Engineer: What is the target?

Analyst: A PD-(D/E)XK endonuclease-like domain-containing protein from a Candidatus Woesearchaeota archaeon, possibly just one domain of it. The site combines a strand near the C-terminus with neighboring helices and loops. All structures and binding effects here are computed, not measured.

Engineer: The target sequence is: MVGQQSEARLVNRWLAKFHRTDPQWTRVRLGQVANHKEAKMYSVILRWADAVFLHDGKIHIVEGKLRPAPGAFGQLELYAELIKVTPEFSQYKSWHVVQILLTPIVDLNMVEQAKKKGILYEVFNDF

The starting binder, a nanobody, is: QVQLVESGGGLVQAGGSLRLSCAVSGRTFNIYAAGWFRQAPGKEREFVATIRWSGGRTLYADSVKGRFTISRDTAKNMVFLQMNSLKIEDTALYYCAVSVVRISGEYNREENMHYWGQGTQVTVSS

Co-folded model of the target and the binder:
Amino acid sequence: MVGQQSEARLVNRWLAKFHRTDPQWTRVRLGQVANHKEAKMYSVILRWADAVFLHDGKIHIVEGKLRPAPGAFGQLELYAELIKVTPEFSQYKSWHVVQILLTPIVDLNMVEQAKKKGILYEVFNDF
Amino acid sequence: QVQLVESGGGLVQAGGSLRLSCAVSGRTFNIYAAGWFRQAPGKEREFVATIRWSGGRTLYADSVKGRFTISRDTAKNMVFLQMNSLKIEDTALYYCAVSVVRISGEYNREENMHYWGQGTQVTVSS
Repeated sequence: MVGQQSEARLVNRWLAKFHRTDPQWTRVRLGQVANHKEAKMYSVILRWADAVFLHDGKIHIVEGKLRPAPGAFGQLELYAELIKVTPEFSQYKSWHVVQILLTPIVDLNMVEQAKKKGILYEVFNDF
Repeated sequence: QVQLVESGGGLVQAGGSLRLSCAVSGRTFNIYAAGWFRQAPGKEREFVATIRWSGGRTLYADSVKGRFTISRDTAKNMVFLQMNSLKIEDTALYYCAVSVVRISGEYNREENMHYWGQGTQVTVSS
């Protein structure tokens, strides 16, 4: 869908411009890994962050939204917990987690809500 | 929730200097940047200078580089613009503005600013 392609471009352009030299991953699976027996018996619900990057001794989780919605905060709060139990990131489990909602638009009500939740509301519109 | 009041404008001869001040009051807890913009008669409002509230990094329009200096006092919530070597084309209504949103990149556009003062007139005569 056009919106999903534009959200991927938002995040990728932002990373390329501001975090080019930071270790980074995009479309990052988060959470415990079910063994193949559990996956076959139960549906494994995969959770995917748009990006993760390392900077200044902290691990940053990024969700890009063209239009911020209340669900974005729930996603980021969940991802901040899941990354601590994600085997691929086990060496960073004690690192401070920074949650970023990346968006091209200013929504002051959402900015205030992000602040209350300790989530960085980051505006980027050059993509 | 944030109020800005500019002062220090006036009439000055070309080559002269002025110092503009901007008092920021109200809910100032989350200011990310402050800036000066100006509007000459019949023209669009244009960027002059910005300063990051944390760290103090500055950015200037090409037309004022080397002549104008922006500064801030975070303890007193003040923003300043020292204007030297003034030219007739610097004549404008000068606005102080602040951003309360973290923006990737520079704070050099009007849409990056959320609270504005009413402006102070600077008139440069020959």

With each chain numbered sequentially, how do they meet?

Analyst: Mostly through the binder's CDR3, where Arg102 and Ser104 form backbone hydrogen bonds with the target's strand at Val123. In CDR1, Asn30 hydrogen-bonds to target Lys115. This design is our first baseline.

Engineer: The first candidate changes CDR3: arginine 102 to threonine and isoleucine 103 to arginine. What happens?

Analyst: Predicted affinity falls sharply. Arg102 originally forms a salt bridge with target Glu122, and Ile103 rests against target Val123. The candidate has no reliable pose, and either substitution could be responsible.

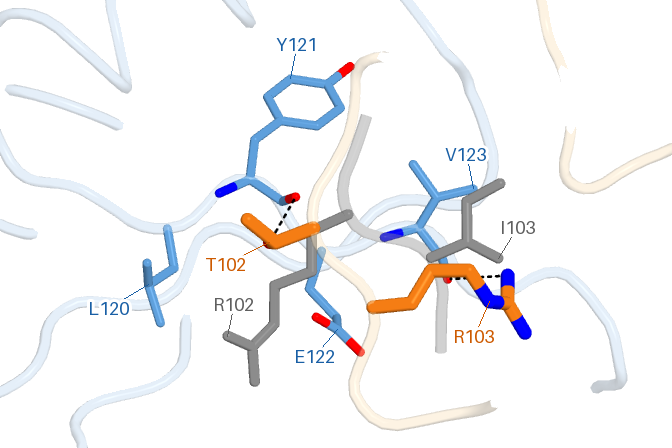
Arginine 102 to threonine and isoleucine 103 to arginine near target Glu122 and Val123, with old side chains gray, new ones orange and target residues blue. In every panel, a dashed line is a polar contact in that particular model; a bond that most other predictions lack is treated as absent in the text.

Engineer: What about isoleucine 103 to alanine with glycine 105 to alanine?

Analyst: The calculation strongly disfavors the pair and finds no convincing placement. Alanine may cover target Val123 too poorly, or the loop may need glycine, which only grazes target Phe18, for its flexibility.

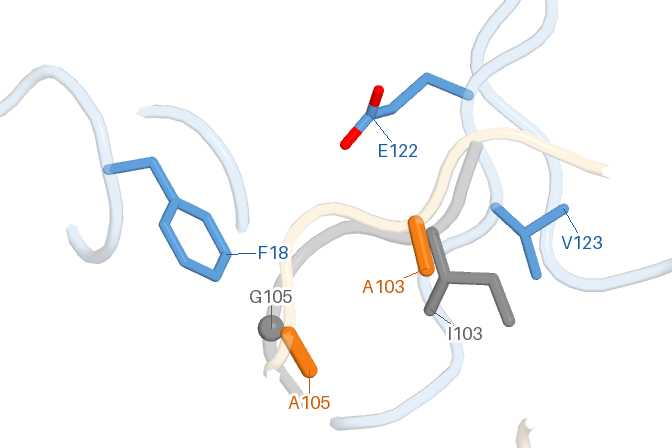
Isoleucine 103 to alanine and glycine 105 to alanine, with target Phe18, Glu122 and Val123.

Engineer: And asparagine 30 to aspartate in CDR1, with histidine 114 to valine in CDR3?

Analyst: The modelled interaction gets stronger. The hydrogen bond to target Lys115 becomes a salt bridge, although Asp30 sits near the like-charged target Glu112. Where histidine only brushed target Val106, valine nestles against target Leu108, and binder Asn112 gains a hydrogen bond to target Asn125. Either substitution may help, and both enter the baseline.

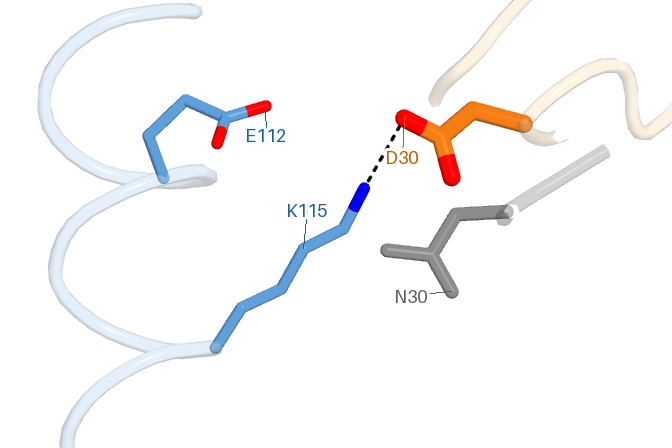
Asparagine 30 to aspartate, with target Glu112 and Lys115.

Engineer: How does serine 104 to leucine fare?

Analyst: It is predicted to diminish binding greatly, leaving no trustworthy pose. Serine hydrogen-bonds to target Trp14 and Glu122 while tucked against target Phe18 and Phe124. Leucine is bulkier and lacks the hydroxyl, so this spot probably needs something small and polar.

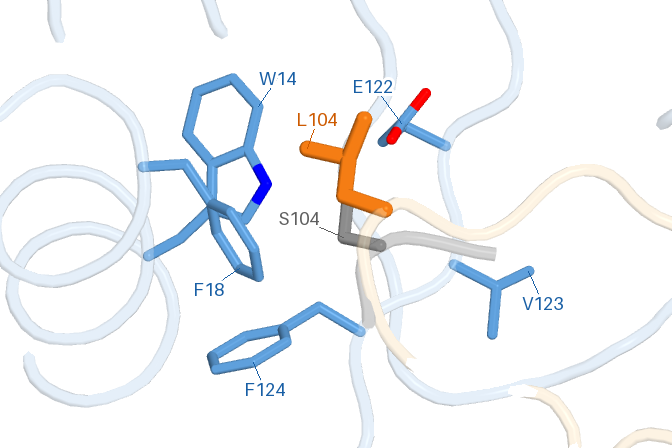
Serine 104 to leucine, overlaid on the earlier pose, with target Trp14, Phe18, Glu122 and Phe124.

Engineer: Take isoleucine 103 to leucine with glycine 105 to glutamate.

Analyst: The modelled interaction gets much weaker. Leucine still meets target Val123. Glutamate reaches target Phe124 but brings its negative charge near target Asp126. Repulsion could contribute, as could leucine's different shape.

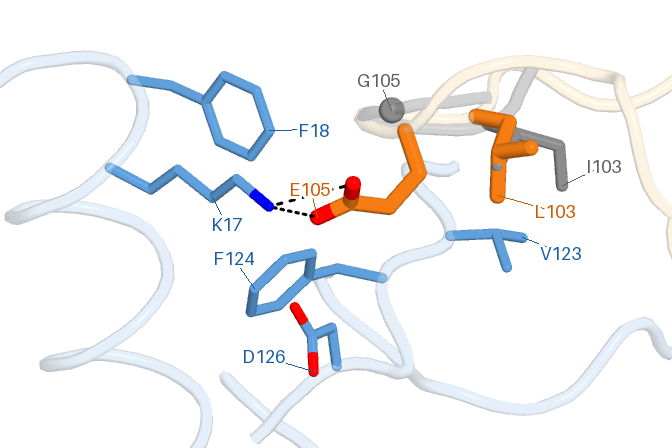
Isoleucine 103 to leucine and glycine 105 to glutamate, with target Val123, Phe124 and Asp126.

Engineer: What follows from valine 101 to isoleucine, also in CDR3, and isoleucine 103 to tyrosine?

Analyst: Predicted affinity falls. Ile101 keeps target Val106 and Val123 but trades target Val111 and Tyr121 for Leu108, while tyrosine spreads onto target Val106. Binder Val114 and Asn112 lose their contacts with target Leu108 and Asn125, suggesting that the added bulk shifts the loop.

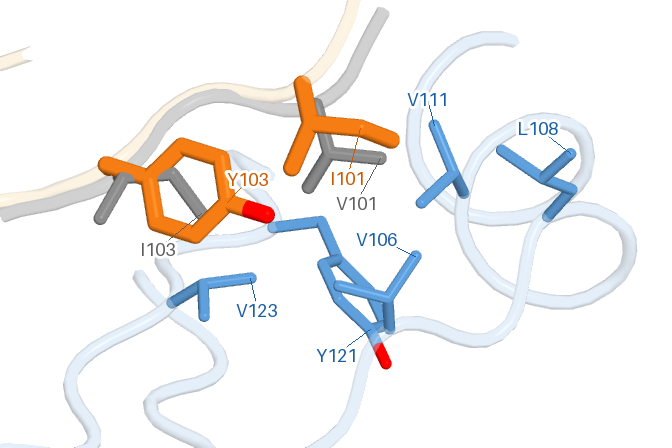
Valine 101 to isoleucine and isoleucine 103 to tyrosine, with target Val106, Leu108, Val111, Tyr121 and Val123.

Engineer: And isoleucine 103 to valine alone?

Analyst: This is favored by the calculation and joins the baseline. Both residues lie against target Val123, so the contacts don't explain the gain. Valine may fit more easily while keeping the beta-branching that suits a strand.

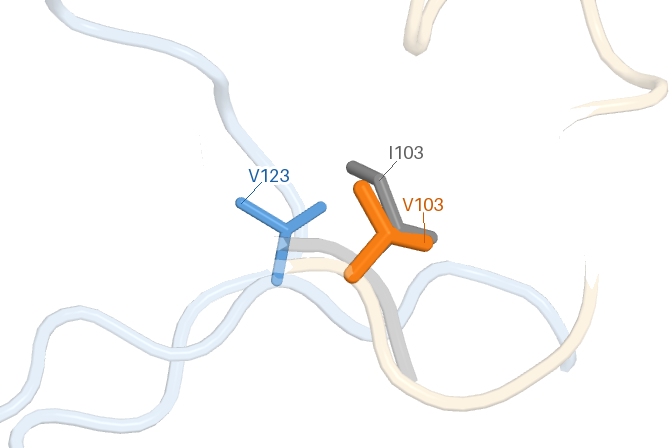
Isoleucine 103 to valine, with target Val123.

Engineer: What about arginine 102 to valine with tyrosine 115 to valine, at the end of CDR3?

Analyst: Predicted affinity drops steeply, and no dependable pose emerges. Tyrosine only skims target Leu108, so losing arginine's salt bridge to target Glu122 seems the likelier cause, though it isn't isolated.

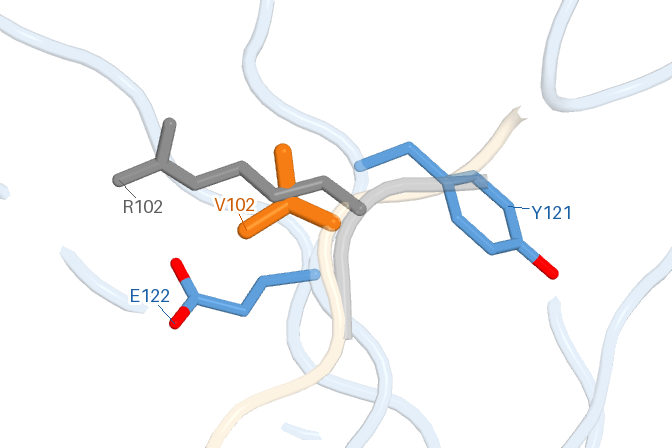
Arginine 102 to valine, with target Tyr121 and Glu122.

Engineer: Does asparagine 108 to arginine, midway along CDR3, matter?

Analyst: It is predicted to boost binding and is carried forward. Neither residue keeps a consistent hold on the target, so the contacts offer no reason.

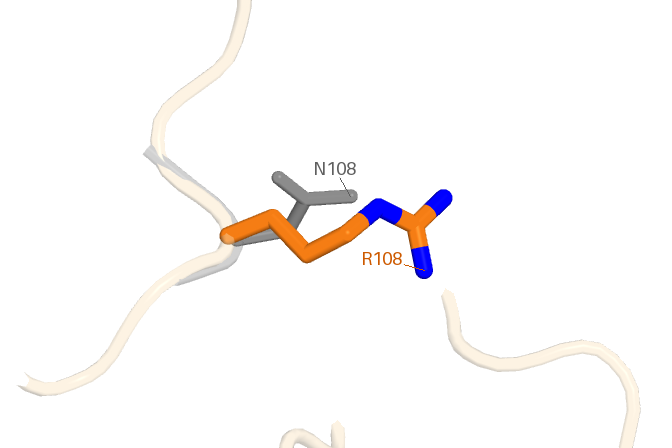
Asparagine 108 to arginine, with no target residue close enough to draw.

Engineer: How about serine 104 to tryptophan with valine 114 to leucine?

Analyst: The pair is heavily disfavored by the calculation. Tryptophan lies against target Trp14, Phe18 and Phe124 but loses serine's hydrogen bond to Trp14, while leucine touches target Val106 as well as Leu108. In CDR1, Arg27 and Asp30 lose their salt bridges to target Glu112 and Lys115. The larger side chains may tilt the binder away.

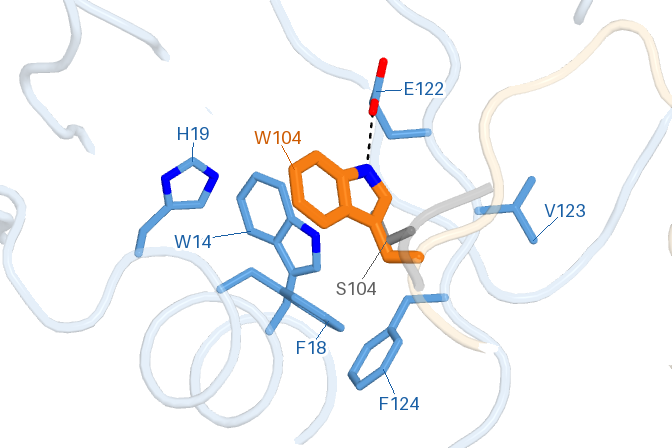
Serine 104 to tryptophan, with target Trp14, Phe18, Glu122 and Phe124.

Engineer: And glutamate 111 to tyrosine with valine 114 to tyrosine, both in CDR3?

Analyst: The modelled interaction weakens greatly. Glutamate hardly reaches target Val106, whereas Tyr111 leans on target Asn125. Tyr114 covers target Val106 and Leu108, but binder Val101 loses target Tyr121. The rings may crowd the loop.

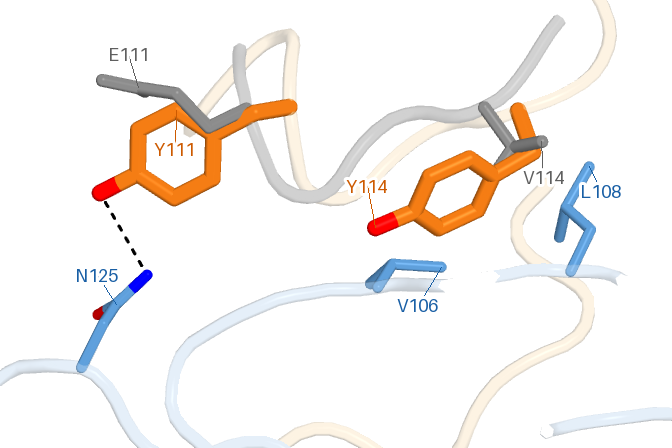
Glutamate 111 to tyrosine and valine 114 to tyrosine, with target Val106, Leu108 and Asn125.

Engineer: What do serine 99 to threonine and valine 101 to alanine do in CDR3?

Analyst: Predicted affinity rises, and both join the baseline. Position 99 makes no lasting target contact either way. Alanine gives up target Val111, Tyr121 and Val123, keeping Val106, which binder Asn112 now also touches. The loop may settle better, but neither substitution can take sole credit.

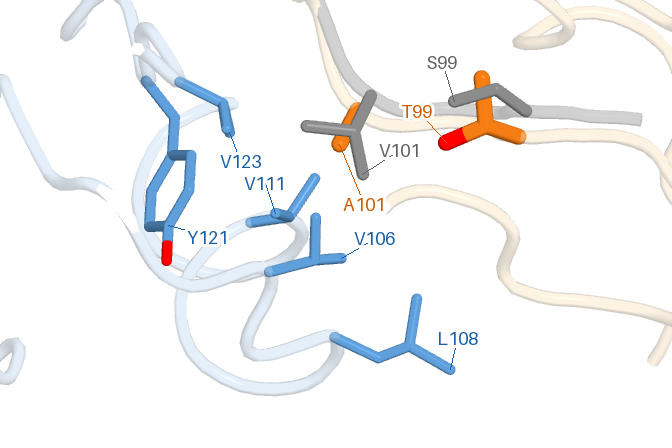
Serine 99 to threonine and valine 101 to alanine, with target Val106, Val111, Tyr121 and Val123.

Engineer: Consider arginine 102 to glycine with serine 104 to aspartate.

Analyst: Together they are predicted to diminish binding severely, with no credible pose. Glycine removes the salt bridge to target Glu122, and aspartate would put a negative charge where serine hydrogen-bonds to that same glutamate. Both plausibly hurt.

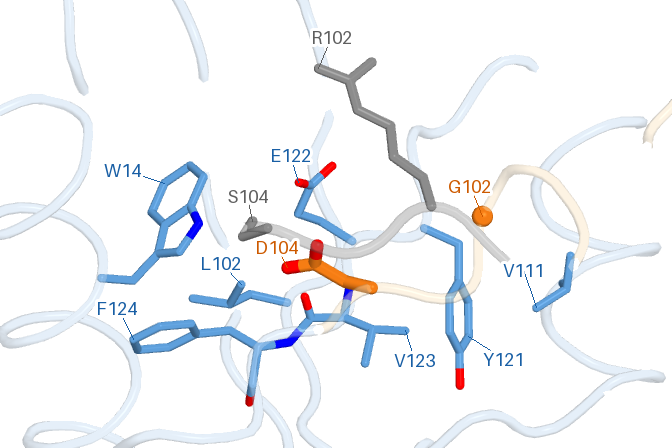
Arginine 102 to glycine and serine 104 to aspartate, overlaid on the earlier pose, with target Trp14, Glu122 and Val123.

Engineer: What about arginine 109 to glutamate with tyrosine 115 to aspartate, both in CDR3?

Analyst: Predicted affinity falls a long way. Arg109 rests on target Asn125 and forms a salt bridge with target Asp126; glutamate does neither. Aspartate loses tyrosine's faint touch on target Leu108, and binder Asn112 leaves target Val106. Charge reversal beside an acidic residue is a likely contributor.

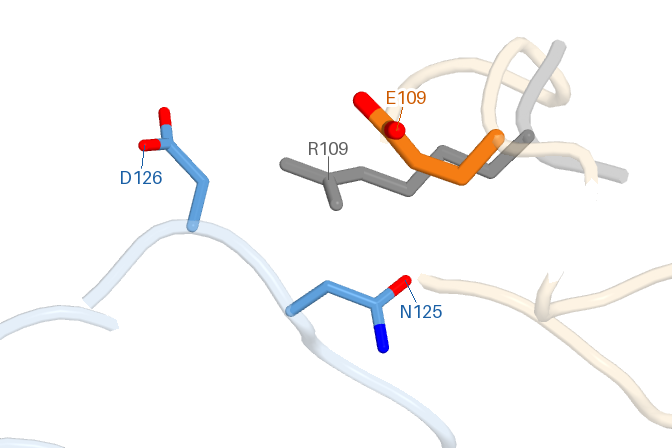
Arginine 109 to glutamate, with target Asn125 and Asp126.

Engineer: And phenylalanine 29 to serine in CDR1?

Analyst: The modelled interaction is essentially unchanged. Neither side chain steadily engages the target, and the baseline keeps phenylalanine.

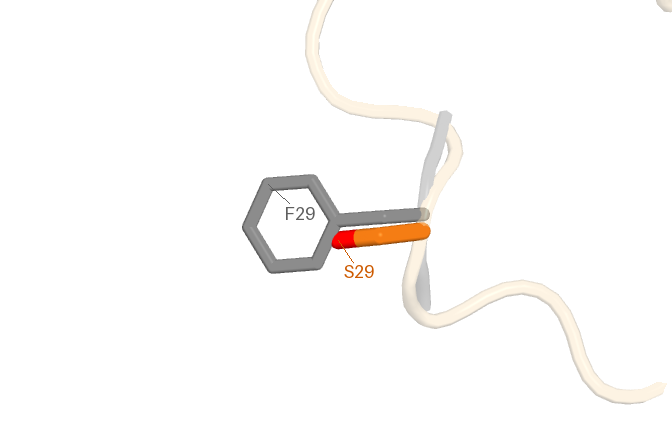
Phenylalanine 29 to serine, with no target residue close enough to draw.

Engineer: What does valine 103 to tyrosine do alone?

Analyst: The calculation strongly disfavors it. Tyrosine keeps target Val123 and adds target Val106, while binder Tyr115 settles on target Leu108. However, binder Arg109 loses target Asn125 and Asp126, so the ring probably displaces that part of CDR3.

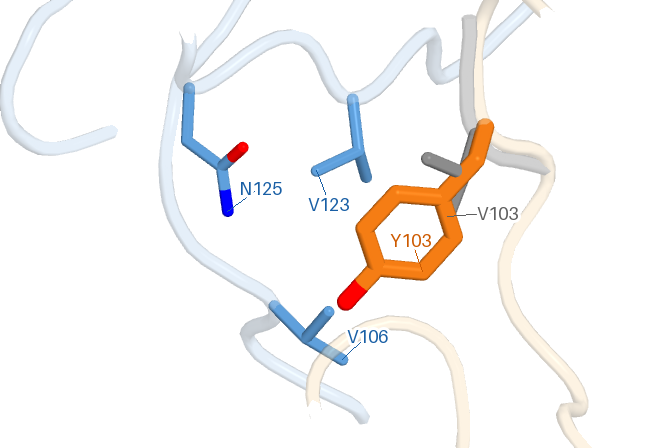
Valine 103 to tyrosine, with target Val106, Val123 and Asn125.

Engineer: And valine 103 to glycine?

Analyst: The modelled interaction gets far weaker, and the pose becomes uncertain. Glycine has no side chain to lay against target Val123, and its flexibility may loosen the backbone pairing on either side.

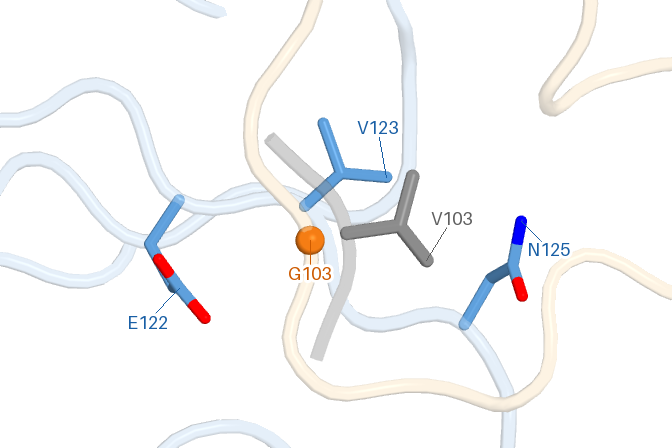
Valine 103 to glycine, with target Glu122, Val123 and Asn125.

Engineer: Which design comes out best overall?

Analyst: The one carrying Asp30, Thr99, Ala101, Val103, Arg108 and Val114. Its predicted binding is far stronger than the starting design's, and its interface is modelled with confidence.

Its sequence is: QVQLVESGGGLVQAGGSLRLSCAVSGRTFDIYAAGWFRQAPGKEREFVATIRWSGGRTLYADSVKGRFTISRDTAKNMVFLQMNSLKIEDTALYYCAVTVARVSGEYRREENMVYWGQGTQVTVSS

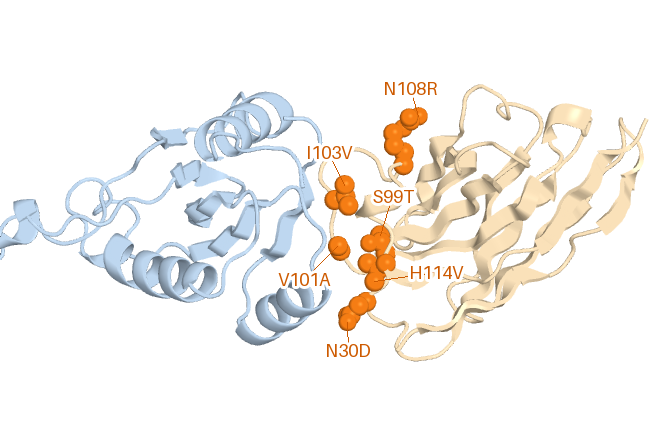
The final complex, with the target pale blue, the binder pale orange and side chains that differ from the start as orange spheres.

Engineer: So what does this target want from a binder?

Analyst: The predictions favor a CDR3 paired with the target strand at Val123. They favor arginine at binder position 102 for target Glu122, a compact beta-branched residue at 103, preferably valine, and serine at 104 to hydrogen-bond with target Trp14 and Glu122.

Around that core, the favored design matches charges: binder Arg27 with target Glu112, Asp30 with target Lys115, and Arg109 with target Asp126. Small hydrophobic residues at binder positions 101 and 114 meet target Val106 and Leu108. Thr99 and Arg108 are retained without a clear contact role.

The predictions argue against tyrosine or glycine at 103 and bulk at 104. On evidence from paired substitutions only, they also discourage replacing Arg102 or Gly105, enlarging Val114, and placing acidic side chains beside the target's Glu122 or Asp126.